Changing a nanobody against a Fundidesulfovibrio YCII-related protein

The target is a YCII-related domain-containing protein from Fundidesulfovibrio.

Target sequence: MQADQTYLMLFEPNRPDFLQTMTDEERSVMTAHGAHCRELAAQGRVVLLGVCTDGAYGVLVFRAQSPEESRAFFEADPAVRAGIVTPRLHPFQVAMP

Starting nanobody, numbered sequentially rather than by an antibody scheme: QVKLEESGGGLVQAGRSLRLSCAASEHLSDLLYMGWFRQAPGKERESVAVILAASDSISYADSVKGRFTISRDNAKKTLYLQMNSLKPEDTAVYYCAAQPISEWWETSWGQGTQVTVSS

The predicted pose of the binder on its target:
Amino acid sequence: MQADQTYLMLFEPNRPDFLQTMTDEERSVMTAHGAHCRELAAQGRVVLLGVCTDGAYGVLVFRAQSPEESRAFFEADPAVRAGIVTPRLHPFQVAMP
Amino acid sequence: QVKLEESGGGLVQAGRSLRLSCAASEHLSDLLYMGWFRQAPGKERESVAVILAASDSISYADSVKGRFTISRDNAKKTLYLQMNSLKPEDTAVYYCAAQPISEWWETSWGQGTQVTVSS
Repeated sequence: MQADQTYLMLFEPNRPDFLQTMTDEERSVMTAHGAHCRELAAQGRVVLLGVCTDGAYGVLVFRAQSPEESRAFFEADPAVRAGIVTPRLHPFQVAMP
Repeated sequence: QVKLEESGGGLVQAGRSLRLSCAASEHLSDLLYMGWFRQAPGKERESVAVILAASDSISYADSVKGRFTISRDNAKKTLYLQMNSLKPEDTAVYYCAAQPISEWWETSWGQGTQVTVSS
């Protein structure tokens, strides 16, 4: 009866050439970010995880039980915590697979 | 994980040229980026030249602009670094690195190839 809500998270790098100019420290943070996303996937919460190949955004579509839980997920993300990306979180509805 | 194998390093005189090659185990279209990095003794590893696979956007370190050229051959799954007008300051271990789109959070590194530039 209860269904999780779906959310869209966009991860915008804080500079336009981030992918080309990542430092070793930033790469380490991105590895931790990947581990965070894989943990959500292991919990069955990930609908879609992707990256714009021009470097514009990382994209995560995921399920959470409440807006509060969805916020807790993005605030825990290592890339968000390190300040190397600006997250944008929105309620979301998949219209087509 | 993508496997990367560098080649082409060696000892060269200042002012000469050298071309490094990096063979990848995956098609280059499956990579988000590829690039060349270097680490001199006692220094941190630094970016030399990086290319985004889909957009062909390239970034060079200021210290190599105009002297080094990154390029690739998709049919051979190979990334190149043409290094012209070499200086002793270019002496370092050069690494190839790539990030697959499917694991875009994880950078794969080659084992490195030594470039030594004598005065």

Every structure and outcome here is a computed prediction, untested by experiment.

The binder's Leu32, in CDR1, rests against the target's Leu19, Val51 and Thr53. Does changing Leu32 to Glu give the target a stronger partner than the starting design, our first parent?

Result: No, a far weaker one is predicted, with no reliable placement on the target. A carboxylate probably pays dearly for leaving water to enter this largely nonpolar patch.

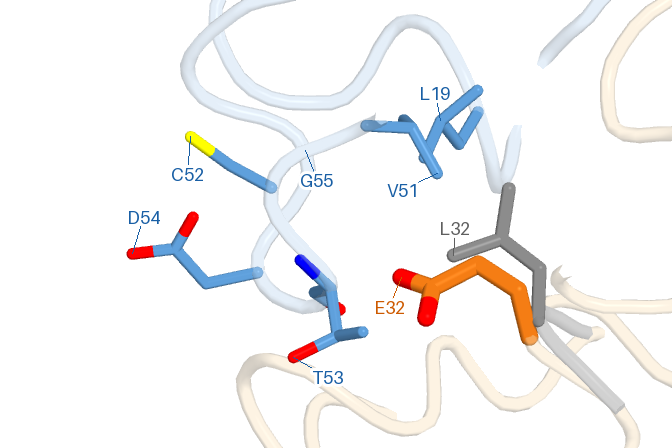
Leu32 to Glu, overlaid on the parent's pose, with the old side chain gray, the new one orange and target residues, including Leu19, Val51 and Thr53, blue. Here and below, any dashes link polar atoms that lie close in one sampled model; some don't hold up in repeat predictions, and the text doesn't count them.

In CDR3, the binder's Trp104 touches the target's Met30, His33, Leu49 and Val51. Does Trp104 to His bring about stronger binding?

Result: No, predicted binding weakens sharply, and the model cannot settle on a complex. The smaller, more polar ring may suit these mostly greasy neighbors poorly.

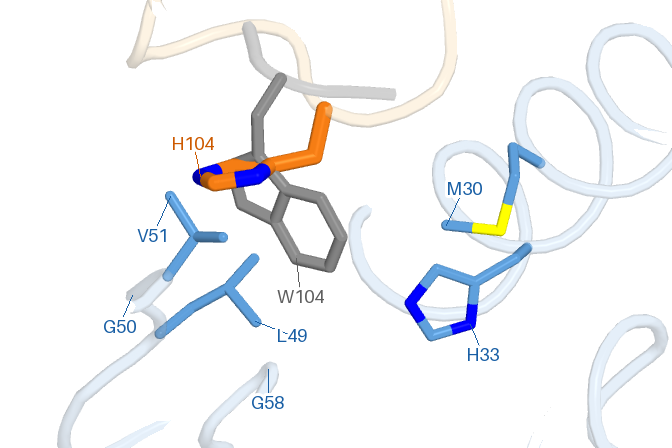
Trp104 to His, overlaid on the parent's pose, near target Met30, His33, Leu49 and Val51.

Beside Leu32 and its nonpolar patch, the binder's Tyr33 lies against target Met22. What would you expect Leu32 to Ala together with Tyr33 to His to do to binding?

Result: Probably weaken it. Ala32 makes no consistent contact, and His33 meets target Leu19 instead of Met22. Lost leucine packing is a plausible cause, though the two changes cannot be separated.

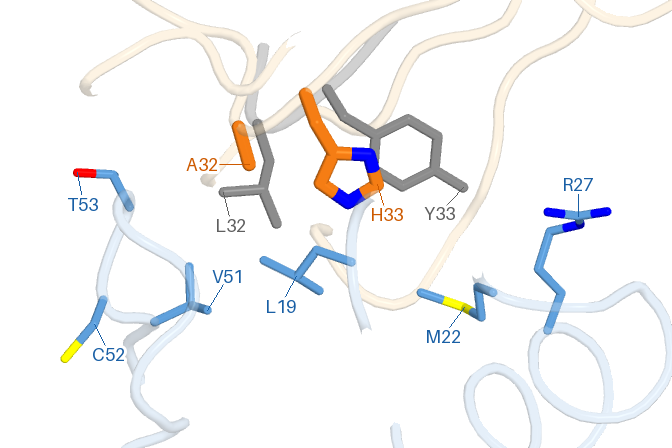
Leu32 to Ala and Tyr33 to His, with target Leu19, Met22, Val51 and Thr53.

The binder's Ser55, in CDR2, has no lasting contact with the target. Would Ser55 to Thr make a stronger partner?

Result: Yes, a stronger one is predicted, and this mutant becomes the parent. Thr55 leans against Asp54 in a target loop, so its extra methyl group may improve the fit. Elsewhere, the binder's framework Arg45 is no longer close to target Arg27, which may ease repulsion between their positive charges.

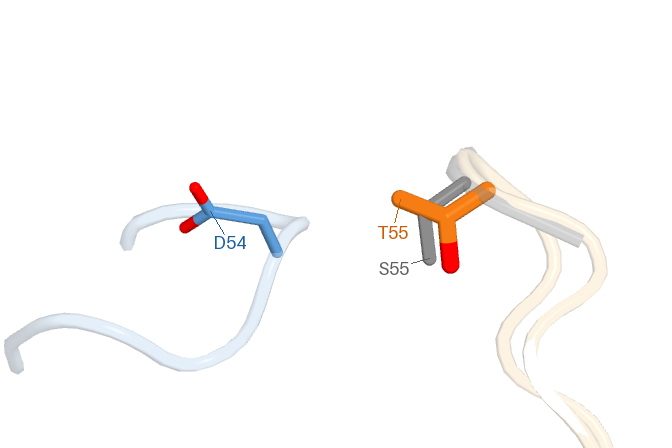
Ser55 to Thr, with target Asp54.

Back in CDR1, Tyr33 still touches target Met22. Does Tyr33 to Leu produce stronger binding than the parent's?

Result: No, predicted binding roughly matches the parent's, so Tyr33 stays. Leu33 contacts target Leu19 instead. One hydrophobic contact seems to stand in for another, suggesting that the aromatic ring is dispensable.

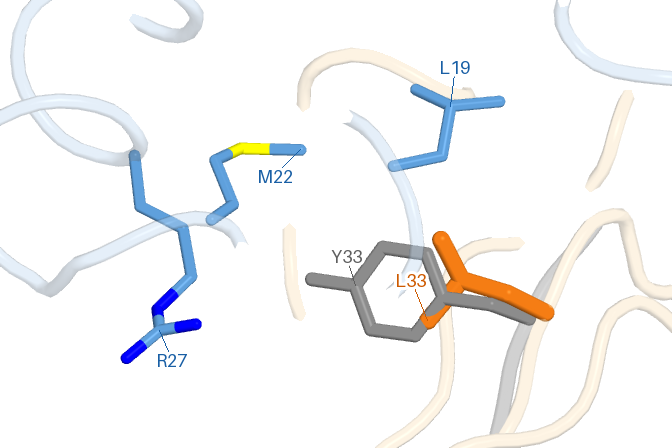
Tyr33 to Leu, with target Leu19, Met22 and Arg27.

The binder's Trp105, in CDR3, lies along a target helix at Met30, Gly34 and Arg38, with a backbone hydrogen bond to Thr31. Leu32 covers target Leu19, Val51 and Thr53. What should we expect from Leu32 to Pro plus Trp105 to Phe?

Result: Probably much weaker binding, with no dependable bound arrangement. Proline could distort CDR1, and phenylalanine offers less surface than tryptophan. Either or both could be responsible.

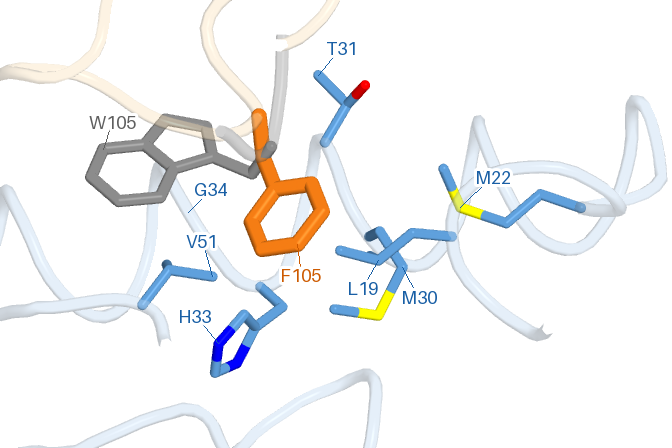
Trp105 to Phe, from the double mutant, with target Met30, Thr31, His33 and Gly34.

Staying with Trp105 and its place on that helix, does Trp105 to Leu alone give the target a stronger partner?

Result: No, a much weaker one is predicted, and its position is uncertain. Being hydrophobic is apparently not enough. Target Gly34 has no side chain, leaving a stretch of helix that a broad, flat ring can probably cover better than leucine can.

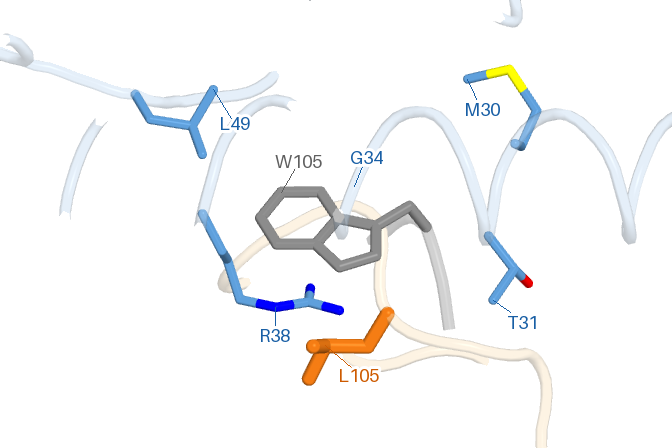
Trp105 to Leu, with target Met30, Thr31, Gly34 and Arg38.

Histidine, like the tryptophan lying over target Met30 and Gly34, has a flat ring with an NH group. Does Trp105 to His strengthen binding?

Result: No, predicted binding falls steeply, and no convincing complex forms. Taken with the leucine mutant, this suggests that tryptophan's size matters.

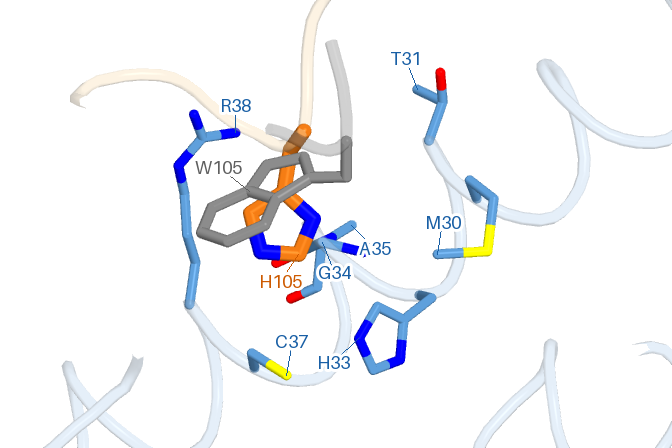
Trp105 to His, overlaid on the parent's pose, near target Met30, Thr31, Gly34 and Arg38.

The binder's Glu103, also in CDR3, makes no regular contact with the target. What is Glu103 to Lys likely to do to binding?

Result: Probably weaken it greatly, as the model finds no trustworthy docking position. Lost contacts cannot explain this. A positive charge may be unwelcome near target Arg38, or it may unsettle CDR3.

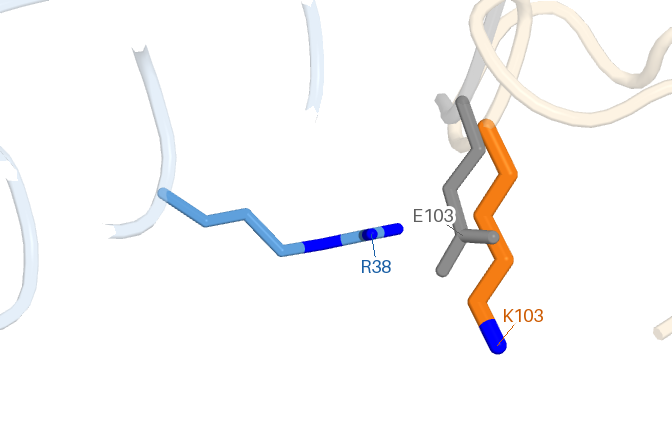
Glu103 to Lys, overlaid on the parent's pose, near target Arg38.

The binder's Ile101, in CDR3, just grazes target Thr53, which Leu32 touches along with Leu19 and Val51. Does Leu32 to Ser with Ile101 to Leu make a stronger partner?

Result: No, a far weaker one is predicted, without a well-defined binding mode. Small, polar serine probably leaves the nonpolar patch uncovered, in line with the other Leu32 mutants, but the change at 101 may also contribute.

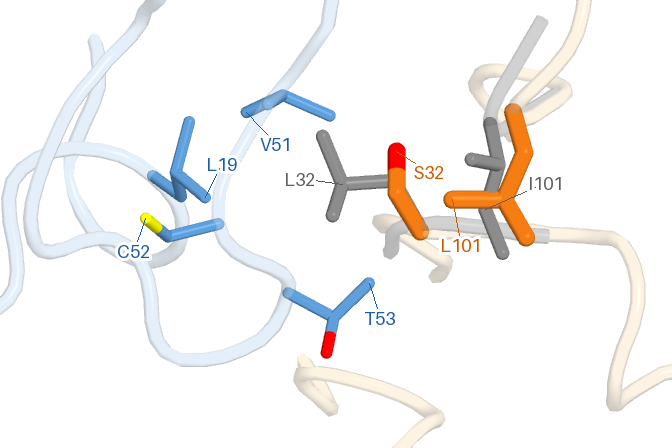
Leu32 to Ser and Ile101 to Leu, overlaid on the parent's pose, near target Leu19, Val51 and Thr53.

In the current parent, Trp104 sits against target Met30, His33 and Val51. Does Trp104 to Tyr lead to stronger binding?

Result: No, predicted binding is much weaker, and the placement is unreliable. Aromatic character alone does not seem sufficient, and tyrosine's hydroxyl may be awkward among these neighbors.

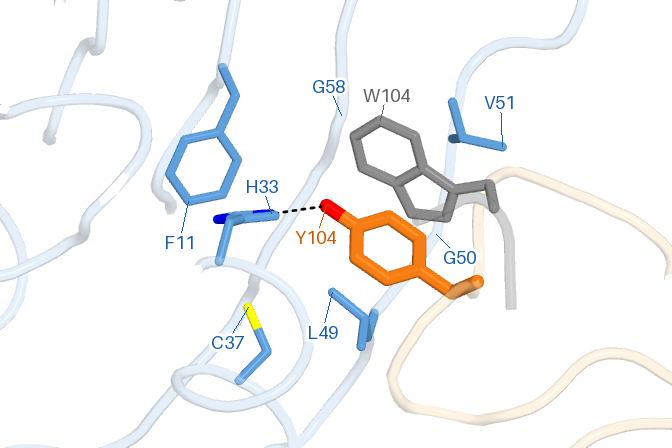
Trp104 to Tyr, with target His33, Leu49 and Val51.

Trp105 reaches target Arg38 as well as Met30 and Gly34, and an acidic side chain could pair with an arginine. What would you expect of Trp105 to Glu?

Result: Probably a large loss of binding. The nanobody adopts a different pose, in which Glu105 contacts target Arg27 and forms a salt bridge with it. That pairing apparently cannot replace the tryptophan's broad contact with the helix.

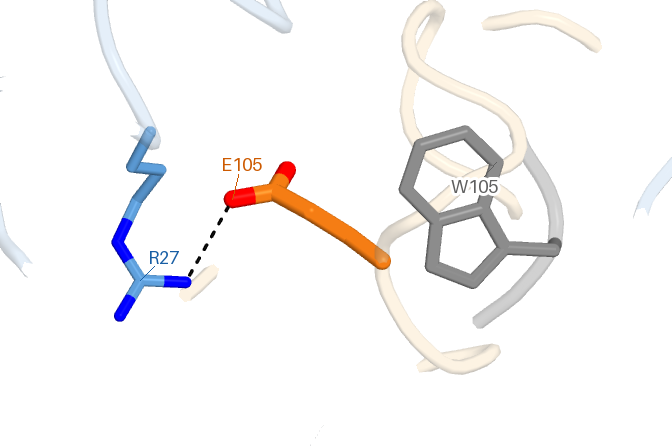
Trp105 to Glu, with the old binder overlaid on the new pose, beside target Arg27.

Trp104 to His comes up again, now in the parent carrying Thr55, where the tryptophan touches target Met30, His33 and Val51. Does it make a stronger partner here?

Result: No, the prediction is again far weaker, with no settled pose. The gain from Thr55 does not appear to offset a polar ring at this site.

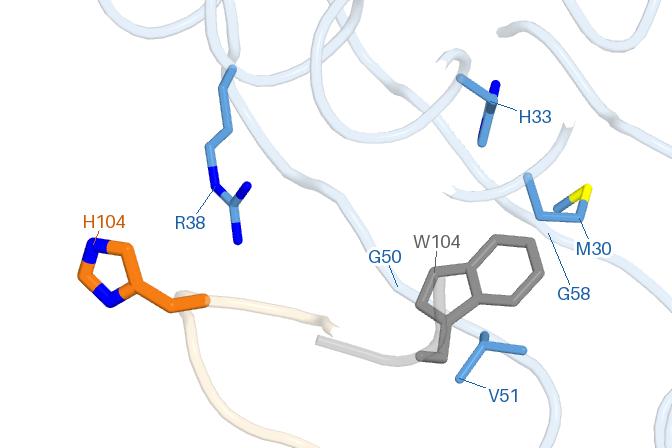
Trp104 to His, overlaid on the Thr55 parent's pose, near target Met30, His33 and Val51.

The binder's Ile101 only brushes target Thr53, and tyrosine has a longer reach. Does Ile101 to Tyr bring stronger binding?

Result: No, predicted binding drops sharply, and the model cannot place the mutant with confidence. Such a light contact explains little. The ring may crowd the interface, or isoleucine may help hold CDR3 in shape.

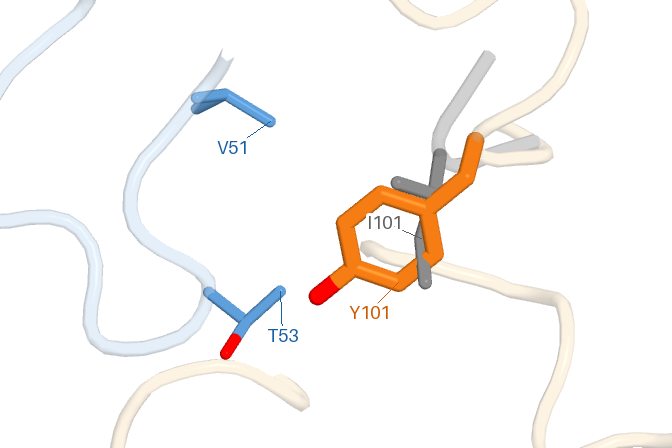
Ile101 to Tyr, overlaid on the parent's pose, near target Val51 and Thr53.

The binder's Ala54, in CDR2, sits against Thr53 in the target's loop. What might Ala54 to Leu do to binding?

Result: Probably weaken it severely, leaving no credible bound pose. The two loops likely come close enough to fit a methyl group but not a leucine.

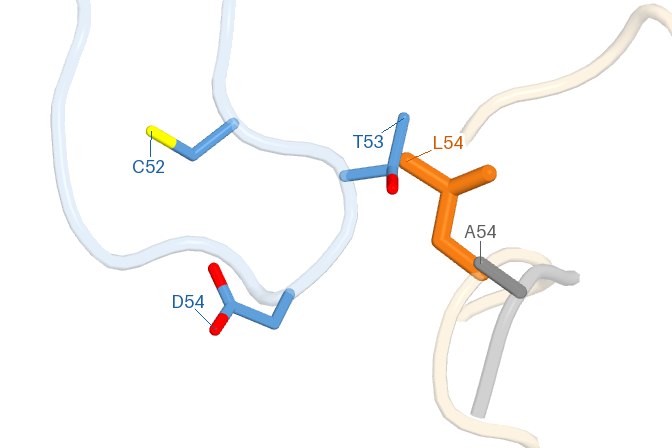
Ala54 to Leu, overlaid on the parent's pose, near target Cys52, Thr53 and Asp54.

Isoleucine is branched, nonpolar and smaller than the Trp104 that touches target Met30, His33 and Val51. Does Trp104 to Ile give the target a stronger partner?

Result: Yes, a stronger one is predicted, and it becomes the parent. Ile104 gives up the tryptophan's packing and has a backbone hydrogen bond to target Arg38. A compact, nonpolar residue may let CDR3 settle differently, in a way that histidine and tyrosine do not. The bond itself cannot explain why isoleucine is favored, since those residues have the same backbone.

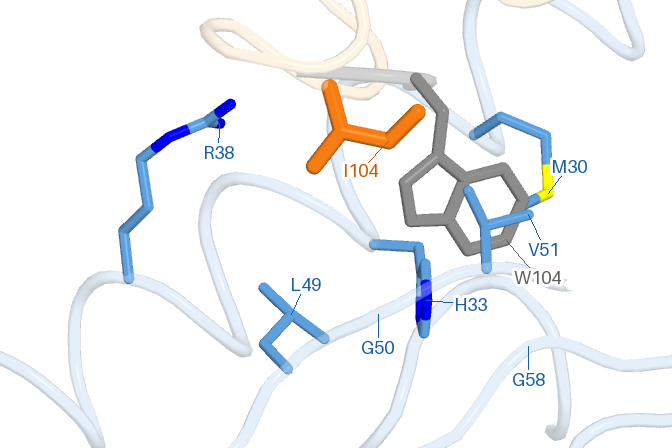
Trp104 to Ile, with target Met30, His33, Arg38 and Val51.

In this new parent, Glu103 makes glancing contact with target Arg38. Does Glu103 to Ala strengthen binding?

Result: No, predicted binding is about the same, and Glu103 is kept. Ala103 has no persistent target contact. The negative charge seems to add little, so the earlier loss may reflect lysine's arrival more than glutamate's removal, although the parents differ.

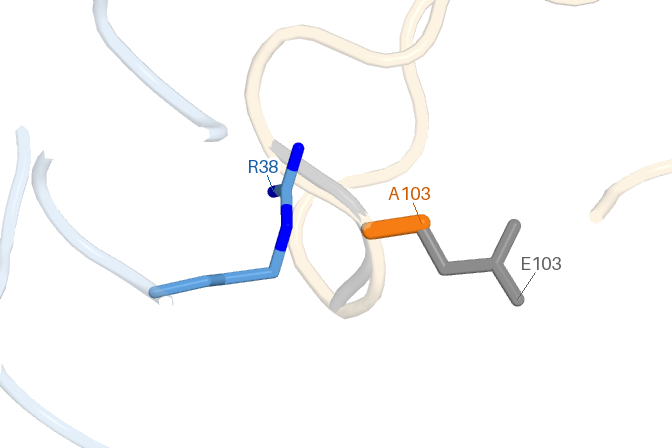
Glu103 to Ala, with target Arg38.

The binder's Ser57, in CDR2, hydrogen bonds to target Gln20, while Gln99, in CDR3, has no consistent target contact. What would you expect from Ser57 to Arg together with Gln99 to Met?

Result: Probably stronger binding, and both changes are kept. Arg57 trades the Gln20 bond for one to the backbone of target Asp54, which its long side chain can reach. Met99 still makes no lasting contact. Arg57 is the more visible explanation, but methionine could act through the shape of CDR3, and neither change is tried alone.

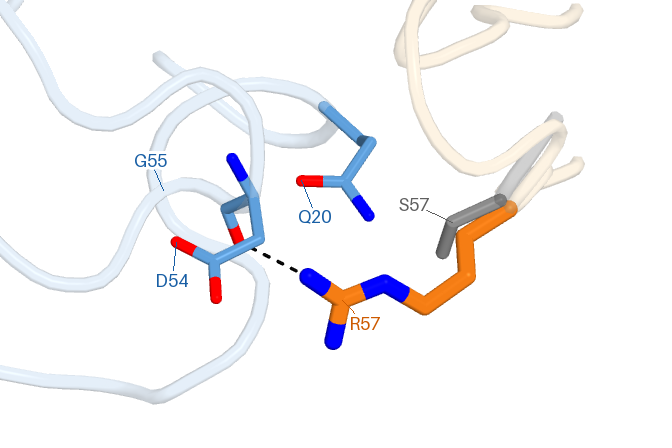
Ser57 to Arg, from the double mutant, with target Gln20, Asp54 and Gly55.

This last mutant is the best design overall. It carries Ser55 to Thr, Ser57 to Arg, Gln99 to Met and Trp104 to Ile, has a confidently modelled interface, and is predicted to bind far better than the starting nanobody.

Final sequence: QVKLEESGGGLVQAGRSLRLSCAASEHLSDLLYMGWFRQAPGKERESVAVILAATDRISYADSVKGRFTISRDNAKKTLYLQMNSLKPEDTAVYYCAAMPISEIWETSWGQGTQVTVSS

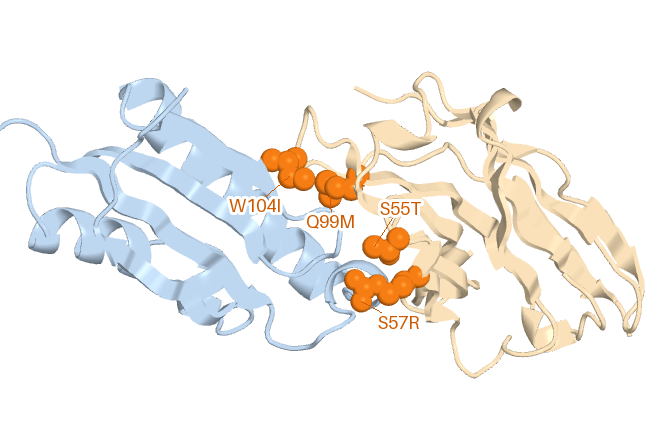
The whole final complex, with the target pale blue, the binder pale orange and side chains that differ from the start as orange spheres.

So what does this target want? The predictions favor hydrophobic cover at two sites: the binder's Leu32 over target Leu19, Val51 and Thr53, and its Trp105, which in the final model touches target Leu19, Met30, His33 and Gly34 and keeps its backbone bond to Thr31. At binder position 104 they favor compact, nonpolar isoleucine, while position 33 accepts tyrosine or leucine.

Facing the target's Thr53 and Asp54 loop, they favor a small residue at binder position 54, threonine at 55, and arginine at 57 when accompanied by Met99. The binder's Val50 and Leu52 cover target Gln20, and its Phe37, Thr107 and Trp109 meet target Arg27. Salt bridges join binder Arg45 to target Asp24 and binder Glu106 to target Arg38. None of these supporting residues is varied, so their importance is inferred from the model alone.

The predictions argue against small or charged replacements for Leu32, smaller side chains at 105, histidine or tyrosine at 104, lysine at 103, and extra bulk at 54 or 101.